# Recognition of a MoaD/ThiS family protein by a helical minibinder

A phenylalanine stands in the target's C-terminal loop, just after a pair of prolines. The target is a MoaD/ThiS family protein from Actinomycetes, and its designed partner is an 88-residue minibinder.

Target sequence: MSSAKISTGPGEGDVTGPDAGAGVVLVRYWAAARAARGVAEERVEVPAEGVTISELLAGVTERGTPRLAAVVAICSVLLDETAVHGPDVRVALARPGSVVDLLPPFAGG

Starting binder: MELEELAERYEELVRRMEIVAEEQGSSLLMEIAKMAKGVVRRFWRALKSGEEDSIEELRKLYEDFDDYVKVFRRAAEAELERRRAAAQ

The binder's second and third helices meet that phenylalanine, target Phe106, and lie across the target's strand residues Trp30, Leu78 and Leu103. Every verdict on binding here, like every structure, comes from computation and not from measurement. Each mutant is made from and compared with the baseline, the best design so far, and all mutations are in the binder.

## 1. Tyr68Phe

Tyr68Phe makes a far poorer predicted binder. Tyr68, in helix 3, rests against target Ala31, Leu103 and Phe106 and hydrogen-bonds to the backbone of target Pro104. Phenylalanine retains only the Ala31 contact, and binder Lys70 also leaves target Trp30. Since the two side chains differ only by a hydroxyl, that group probably anchors the ring among its nonpolar neighbours.

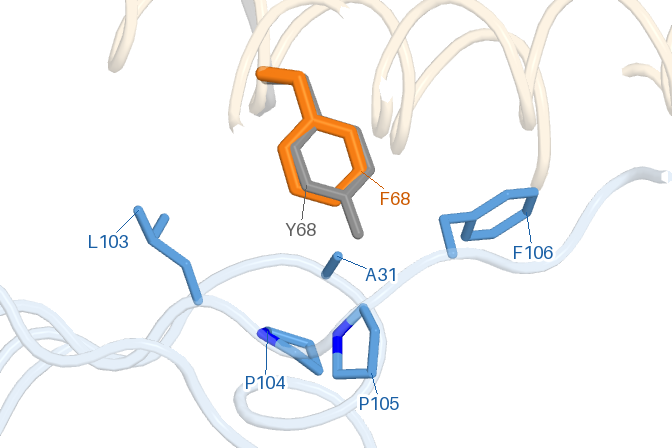
Tyr68Phe beside target Ala31, Leu103, Pro104 and Phe106, with the old side chain gray, the new one orange and target residues blue. Dashes in these pictures mark polar contacts in a single prediction; some don't hold up in repeat predictions, and the text doesn't count them.

## 2. Glu63Arg

Predicted affinity is lower with Glu63Arg. The helix 3 glutamate only grazes target Arg34, whereas arginine lies against it, bringing like charges together. The resulting repulsion plausibly outweighs a new contact between binder Leu28 and target Ala83.

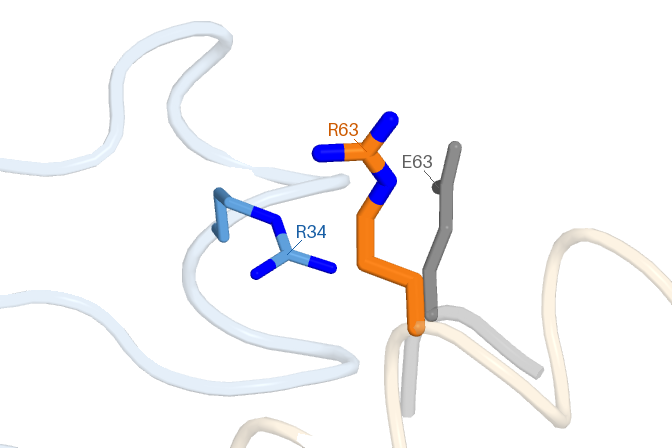
Glu63Arg next to target Arg34.

## 3. Arg16Glu/Arg42Leu

Arg16Glu/Arg42Leu is predicted to destabilize the complex severely. In the baseline, Arg42 of helix 2 leans on target Phe106, while Arg16 of helix 1 has no lasting contact with the target. The mutant cannot be placed reliably on the target, so its contacts are unknown, and neither mutation can be blamed alone.

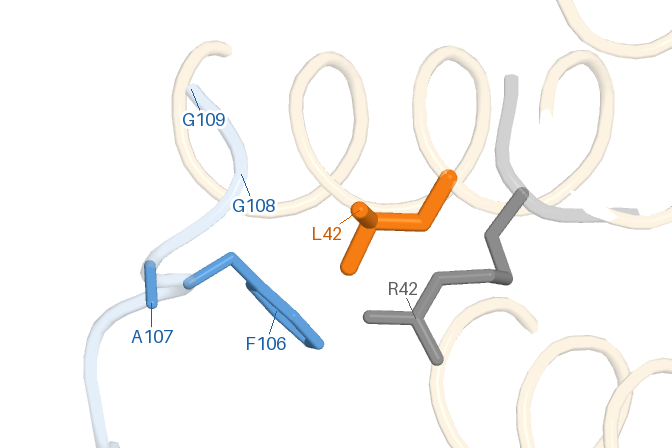
Arg42Leu with target Phe106, Ala107, Gly108 and Gly109.

## 4. Met35Asn/Asp67Glu

The Met35Asn/Asp67Glu mutant is a poorer predicted binder. Met35, in helix 2, covers target Leu103 and Pro105, a stretch that asparagine only skims. Asp67, in helix 3, touches target Trp30 and Ala31, hydrogen-bonds to the Ala31 backbone and forms a salt bridge with target Arg34. Glutamate keeps none of this despite having the same charge.

The binder shifts, bringing its Ser27 onto target Glu81 while losing contacts made by its Leu61, Asp64 and Tyr68. Either mutation could drive the movement.

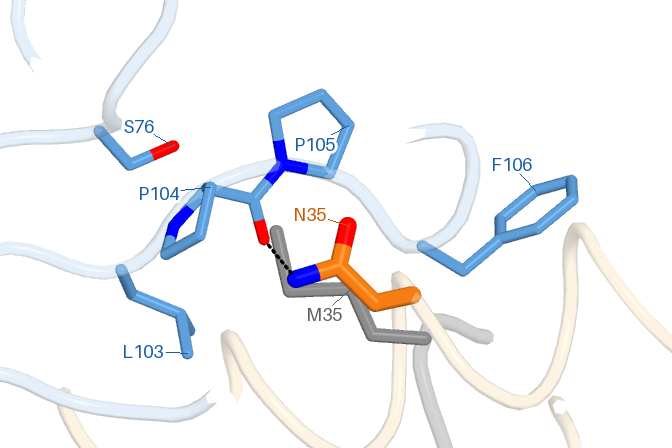
Met35Asn amid target Ser76 and Leu103 through Phe106.

## 5. Asp64Glu

Asp64Glu is predicted to diminish binding greatly. Asp64, in helix 3, sits against target Ala31, and with glutamate no dependable bound arrangement emerges. The charge is unchanged, which suggests that the site cannot accommodate the extra methylene group.

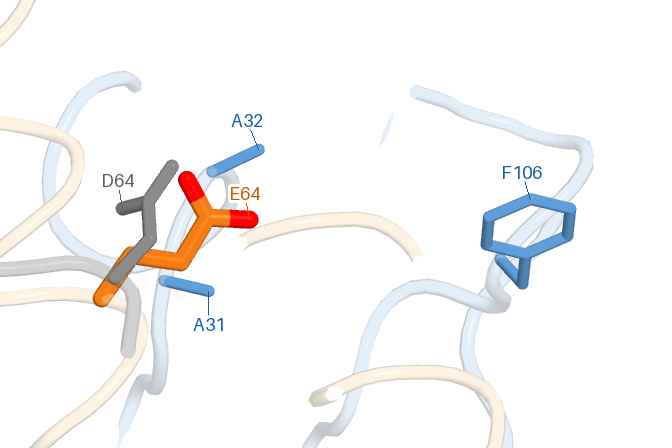
Asp64Glu near target Ala31, Ala32 and Phe106.

## 6. Asp67Glu/Tyr68Lys

With Asp67Glu/Tyr68Lys, predicted affinity is much lower. Glu67 again gives up the aspartate's hold on target Trp30, Ala31 and Arg34. Lys68 loses the tyrosine's packing and backbone hydrogen bond, and merely brushes target Phe106 and Ala107.

The binder moves, withdrawing its Val39, Arg42 and Leu61 from target Phe106 and setting its Ser27 against target Glu81. That new pairing appears in both mutants containing Glu67, hinting that the longer acid encourages the shift, although it is not tested alone.

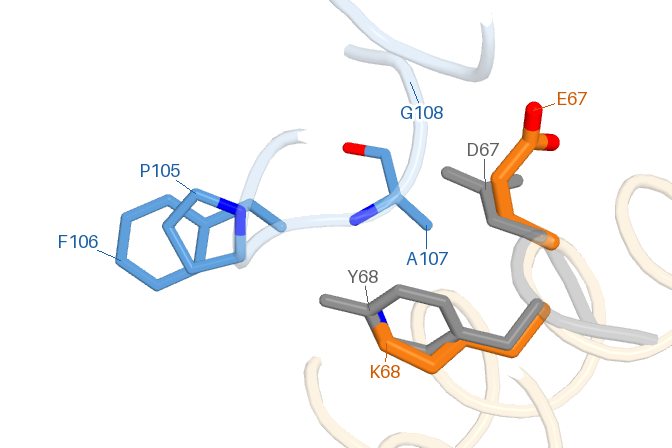
Asp67Glu/Tyr68Lys with target Pro105 through Gly108, the old binder superimposed on the new pose.

## 7. Arg82Ala

Arg82Ala yields a much poorer predicted binder. Arg82, toward the end of helix 3, hydrogen-bonds to target Thr82, whereas alanine makes no sustained contact. Binder Arg74 gains a salt bridge with target Glu81, but this does not compensate. The long polar side chain may be what secures this edge of the interface.

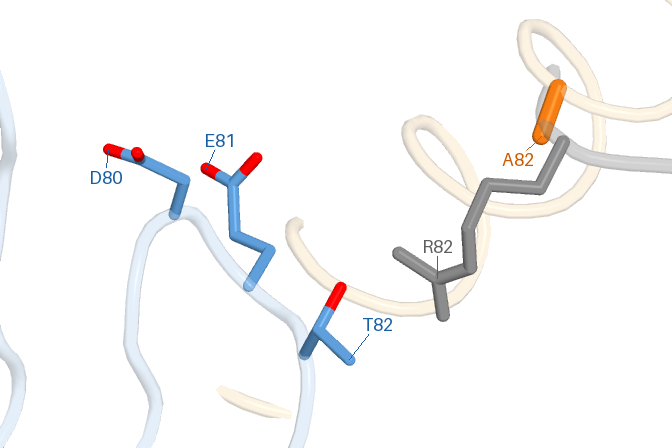
Arg82Ala opposite target Asp80, Glu81 and Thr82.

## 8. Arg42Met/Arg45Lys

Arg42Met/Arg45Lys is predicted to destabilize the complex markedly, so the starting design remains the baseline. Met42 preserves the contact with target Phe106 and adds Gly108, while Lys45, also in helix 2, loses the arginine's faint touch on target Gly108 and Gly109. Farther away, binder Arg74 and Ala78 stop resting against target Arg28 and Glu81, respectively. The local changes hardly explain so large a loss, and the two mutations' effects cannot be separated.

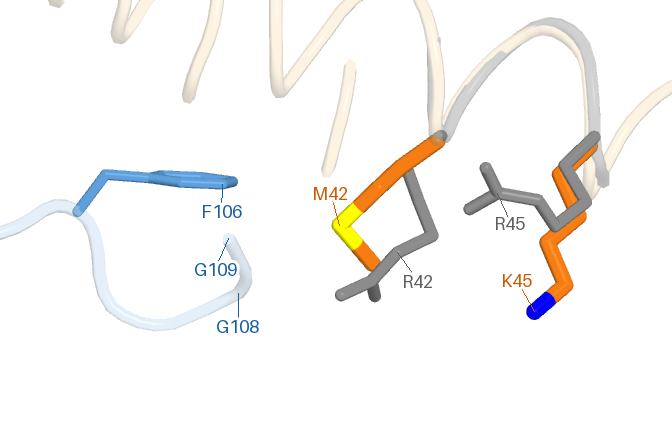
Arg42Met/Arg45Lys with target Phe106, Gly108 and Gly109, the old binder superimposed on the new pose.

## 9. Glu63Ser/Glu77Lys

Glu63Ser/Glu77Lys is predicted to boost binding, and both mutations enter the baseline. Ser63 forms a hydrogen bond with target Arg34, which glutamate scarcely reaches. Position 77, also in helix 3, makes no persistent target contact before or after. The hydroxyl is a plausible contributor, since it can accept a hydrogen bond from arginine, but the pair also makes the binder less negative, and neither mutation is isolated.

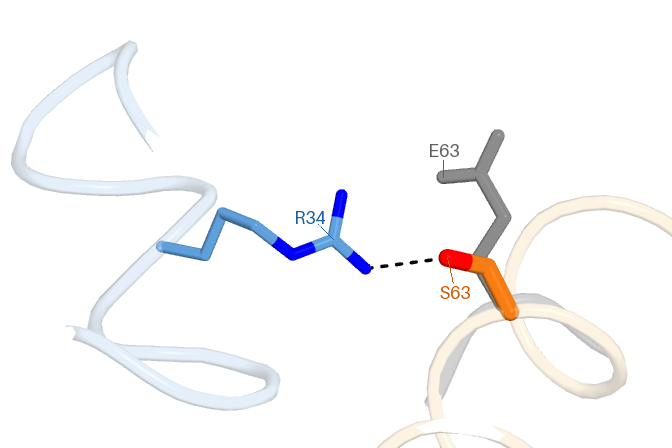
Glu63Ser beside target Arg34.

## 10. Arg45Asn/Val71Pro

Predicted affinity is far lower for Arg45Asn/Val71Pro. Asn45 gives up the arginine's glancing contact with the target's terminal glycines, while Pro71 still meets target Trp30 and Leu103 as valine does. The contacts therefore explain little. Proline lacks a backbone amide hydrogen and may distort helix 3, though replacing Arg45 could also matter, as in mutant 8.

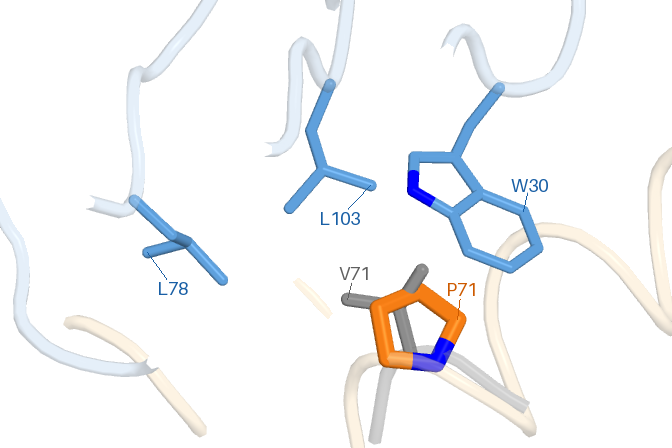
Val71Pro facing target Trp30, Leu78 and Leu103.

## 11. Ala78Gly

The Ala78Gly mutant is a poorer predicted binder. Removing this helix 3 methyl group ends its contact with target Glu81, although binder Arg82 gains a hydrogen bond to the Glu81 backbone. Lost packing and glycine's low helix propensity may both contribute.

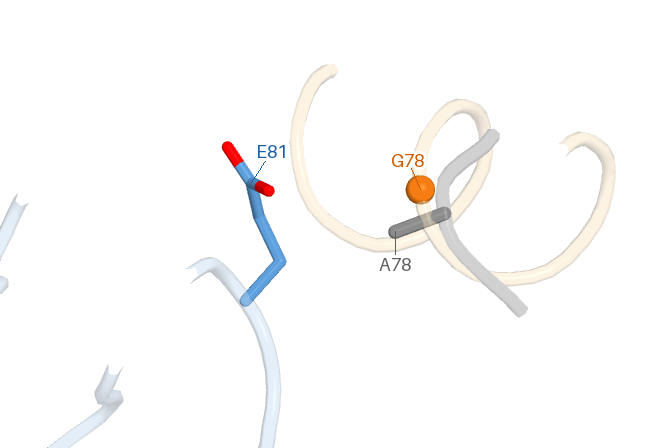
Ala78Gly alongside target Glu81.

## 12. Asp64Lys

Asp64Lys is predicted to diminish binding sharply. Aspartate fits against target Ala31, whereas lysine, like glutamate earlier, leaves the binder without a trustworthy placement. Longer side chains of either charge thus fare badly, suggesting that aspartate's compact shape matters here.

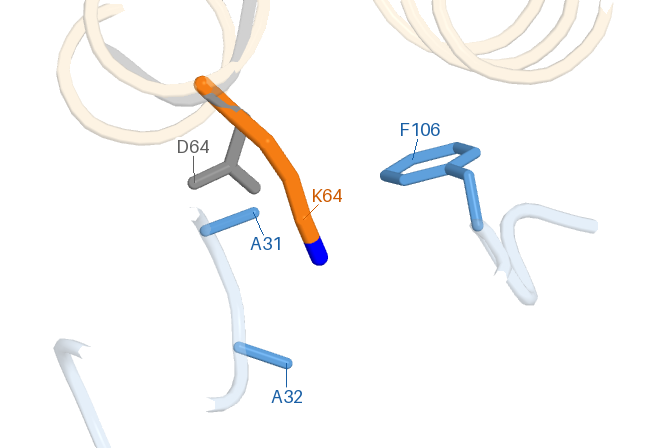
Asp64Lys near target Ala31, Ala32 and Phe106, the mutant superimposed on the earlier design's pose.

## 13. Met35Leu

Met35Leu gives a much lower predicted affinity. In the current baseline, Met35 lies along target Leu103, Pro104 and Pro105, but the leucine mutant's position is too uncertain for contacts to be assigned. Both side chains are nonpolar, so shape is the likelier cause: branched leucine may not fit where flexible methionine can.

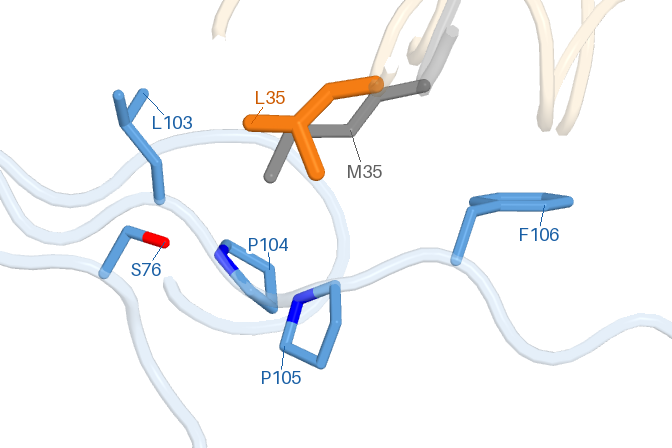
Met35Leu with target Ser76 and Leu103 through Phe106.

## 14. Met35Ser

Met35Ser is predicted to stabilize the complex and joins the baseline. Serine trades methionine's contacts with target Leu103, Pro104 and Pro105 for contact with target Phe106 and a hydrogen bond to its backbone. Binder Tyr68 now bonds to that backbone too. Binder Val71 and Arg82 gain packing against target Leu78 and Thr82, respectively, while binder Arg74 loses its packing against target Arg28.

A small hydroxyl side chain may let the target's tail settle more snugly. Polarity alone seems insufficient, since asparagine makes no such bond, albeit in a mutant that also carries Asp67Glu.

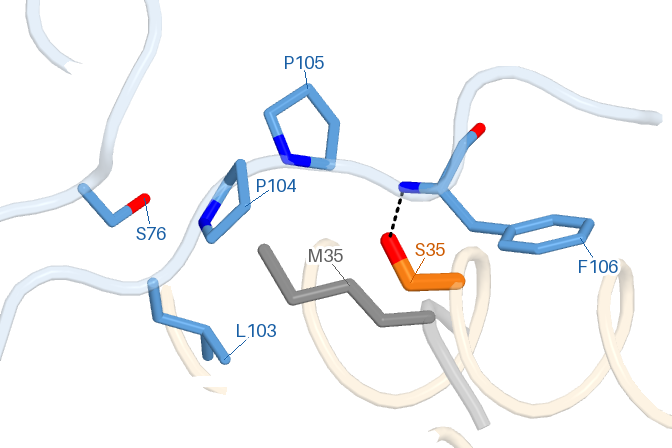
Met35Ser with target Ser76 and Leu103 through Phe106.

## 15. Arg42Tyr/Ser63Met

Arg42Tyr/Ser63Met leaves predicted affinity about the same and is not carried forward. Tyr42 keeps the contact with target Phe106 and adds Gly108, while Met63 loses the hydrogen bond to target Arg34 and only grazes it. A gain may offset a loss, or both effects may be small, so the Ser63 hydrogen bond does not appear indispensable.

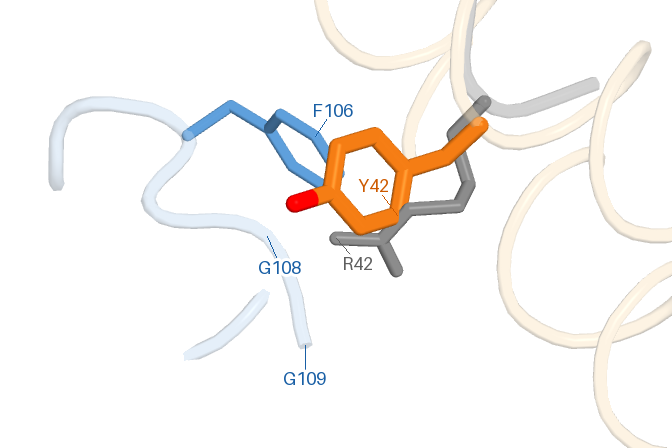
Arg42Tyr beside target Phe106, Gly108 and Gly109.

## 16. Arg41Glu

The Arg41Glu mutant is a comparable predicted binder, and the baseline keeps arginine. Neither side chain at this helix 2 position engages the target consistently, which probably explains why reversing the charge is tolerated.

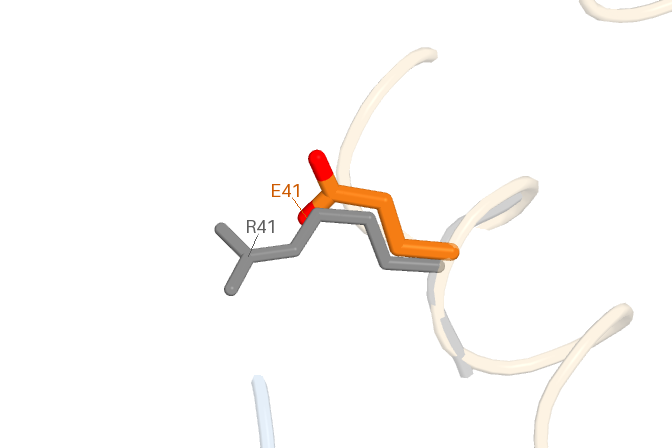
Arg41Glu, with no target residue near enough to be drawn.

## The final design and what the target favors

The best design overall is mutant 14, which carries Met35Ser/Glu63Ser/Glu77Lys. It is a far better predicted binder than the starting design, and its interface is modelled with confidence.

Final binder: MELEELAERYEELVRRMEIVAEEQGSSLLMEIAKSAKGVVRRFWRALKSGEEDSIEELRKLYSDFDDYVKVFRRAAKAELERRRAAAQ

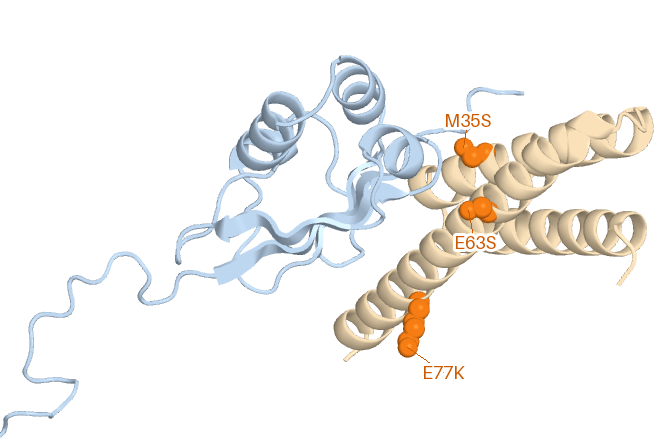
The whole final complex, with the target pale blue, the binder pale orange and side chains that differ from the start as orange spheres.

The predictions favor a binder that combines nonpolar packing with hydrogen bonds to the backbone of the target's tail. Tyrosine at binder position 68 and the small serine at 35 supply those bonds, while binder Val39, Arg42 and Leu61 surround target Phe106. Nonpolar binder residues Leu28, Ile32 and Val71 cover the target's strands.

Around target Ala31 and Arg34, the preference is for short aspartates at binder positions 64 and 67, with an uncharged residue such as serine at 63. Beside target Glu81 and Thr82, it is for alanine's methyl at binder position 78 and arginine's reach at 82.

The models argue against removing the Tyr68 hydroxyl, lengthening Asp64, truncating Ala78 or Arg82, placing leucine at 35, or facing target Arg34 with another arginine. Glutamate at 67, proline at 71, leucine or methionine at 42 and replacements of Arg45 are also suspect, though seen only in paired mutations. At this interface, even conservative substitutions can carry a large cost in predicted affinity.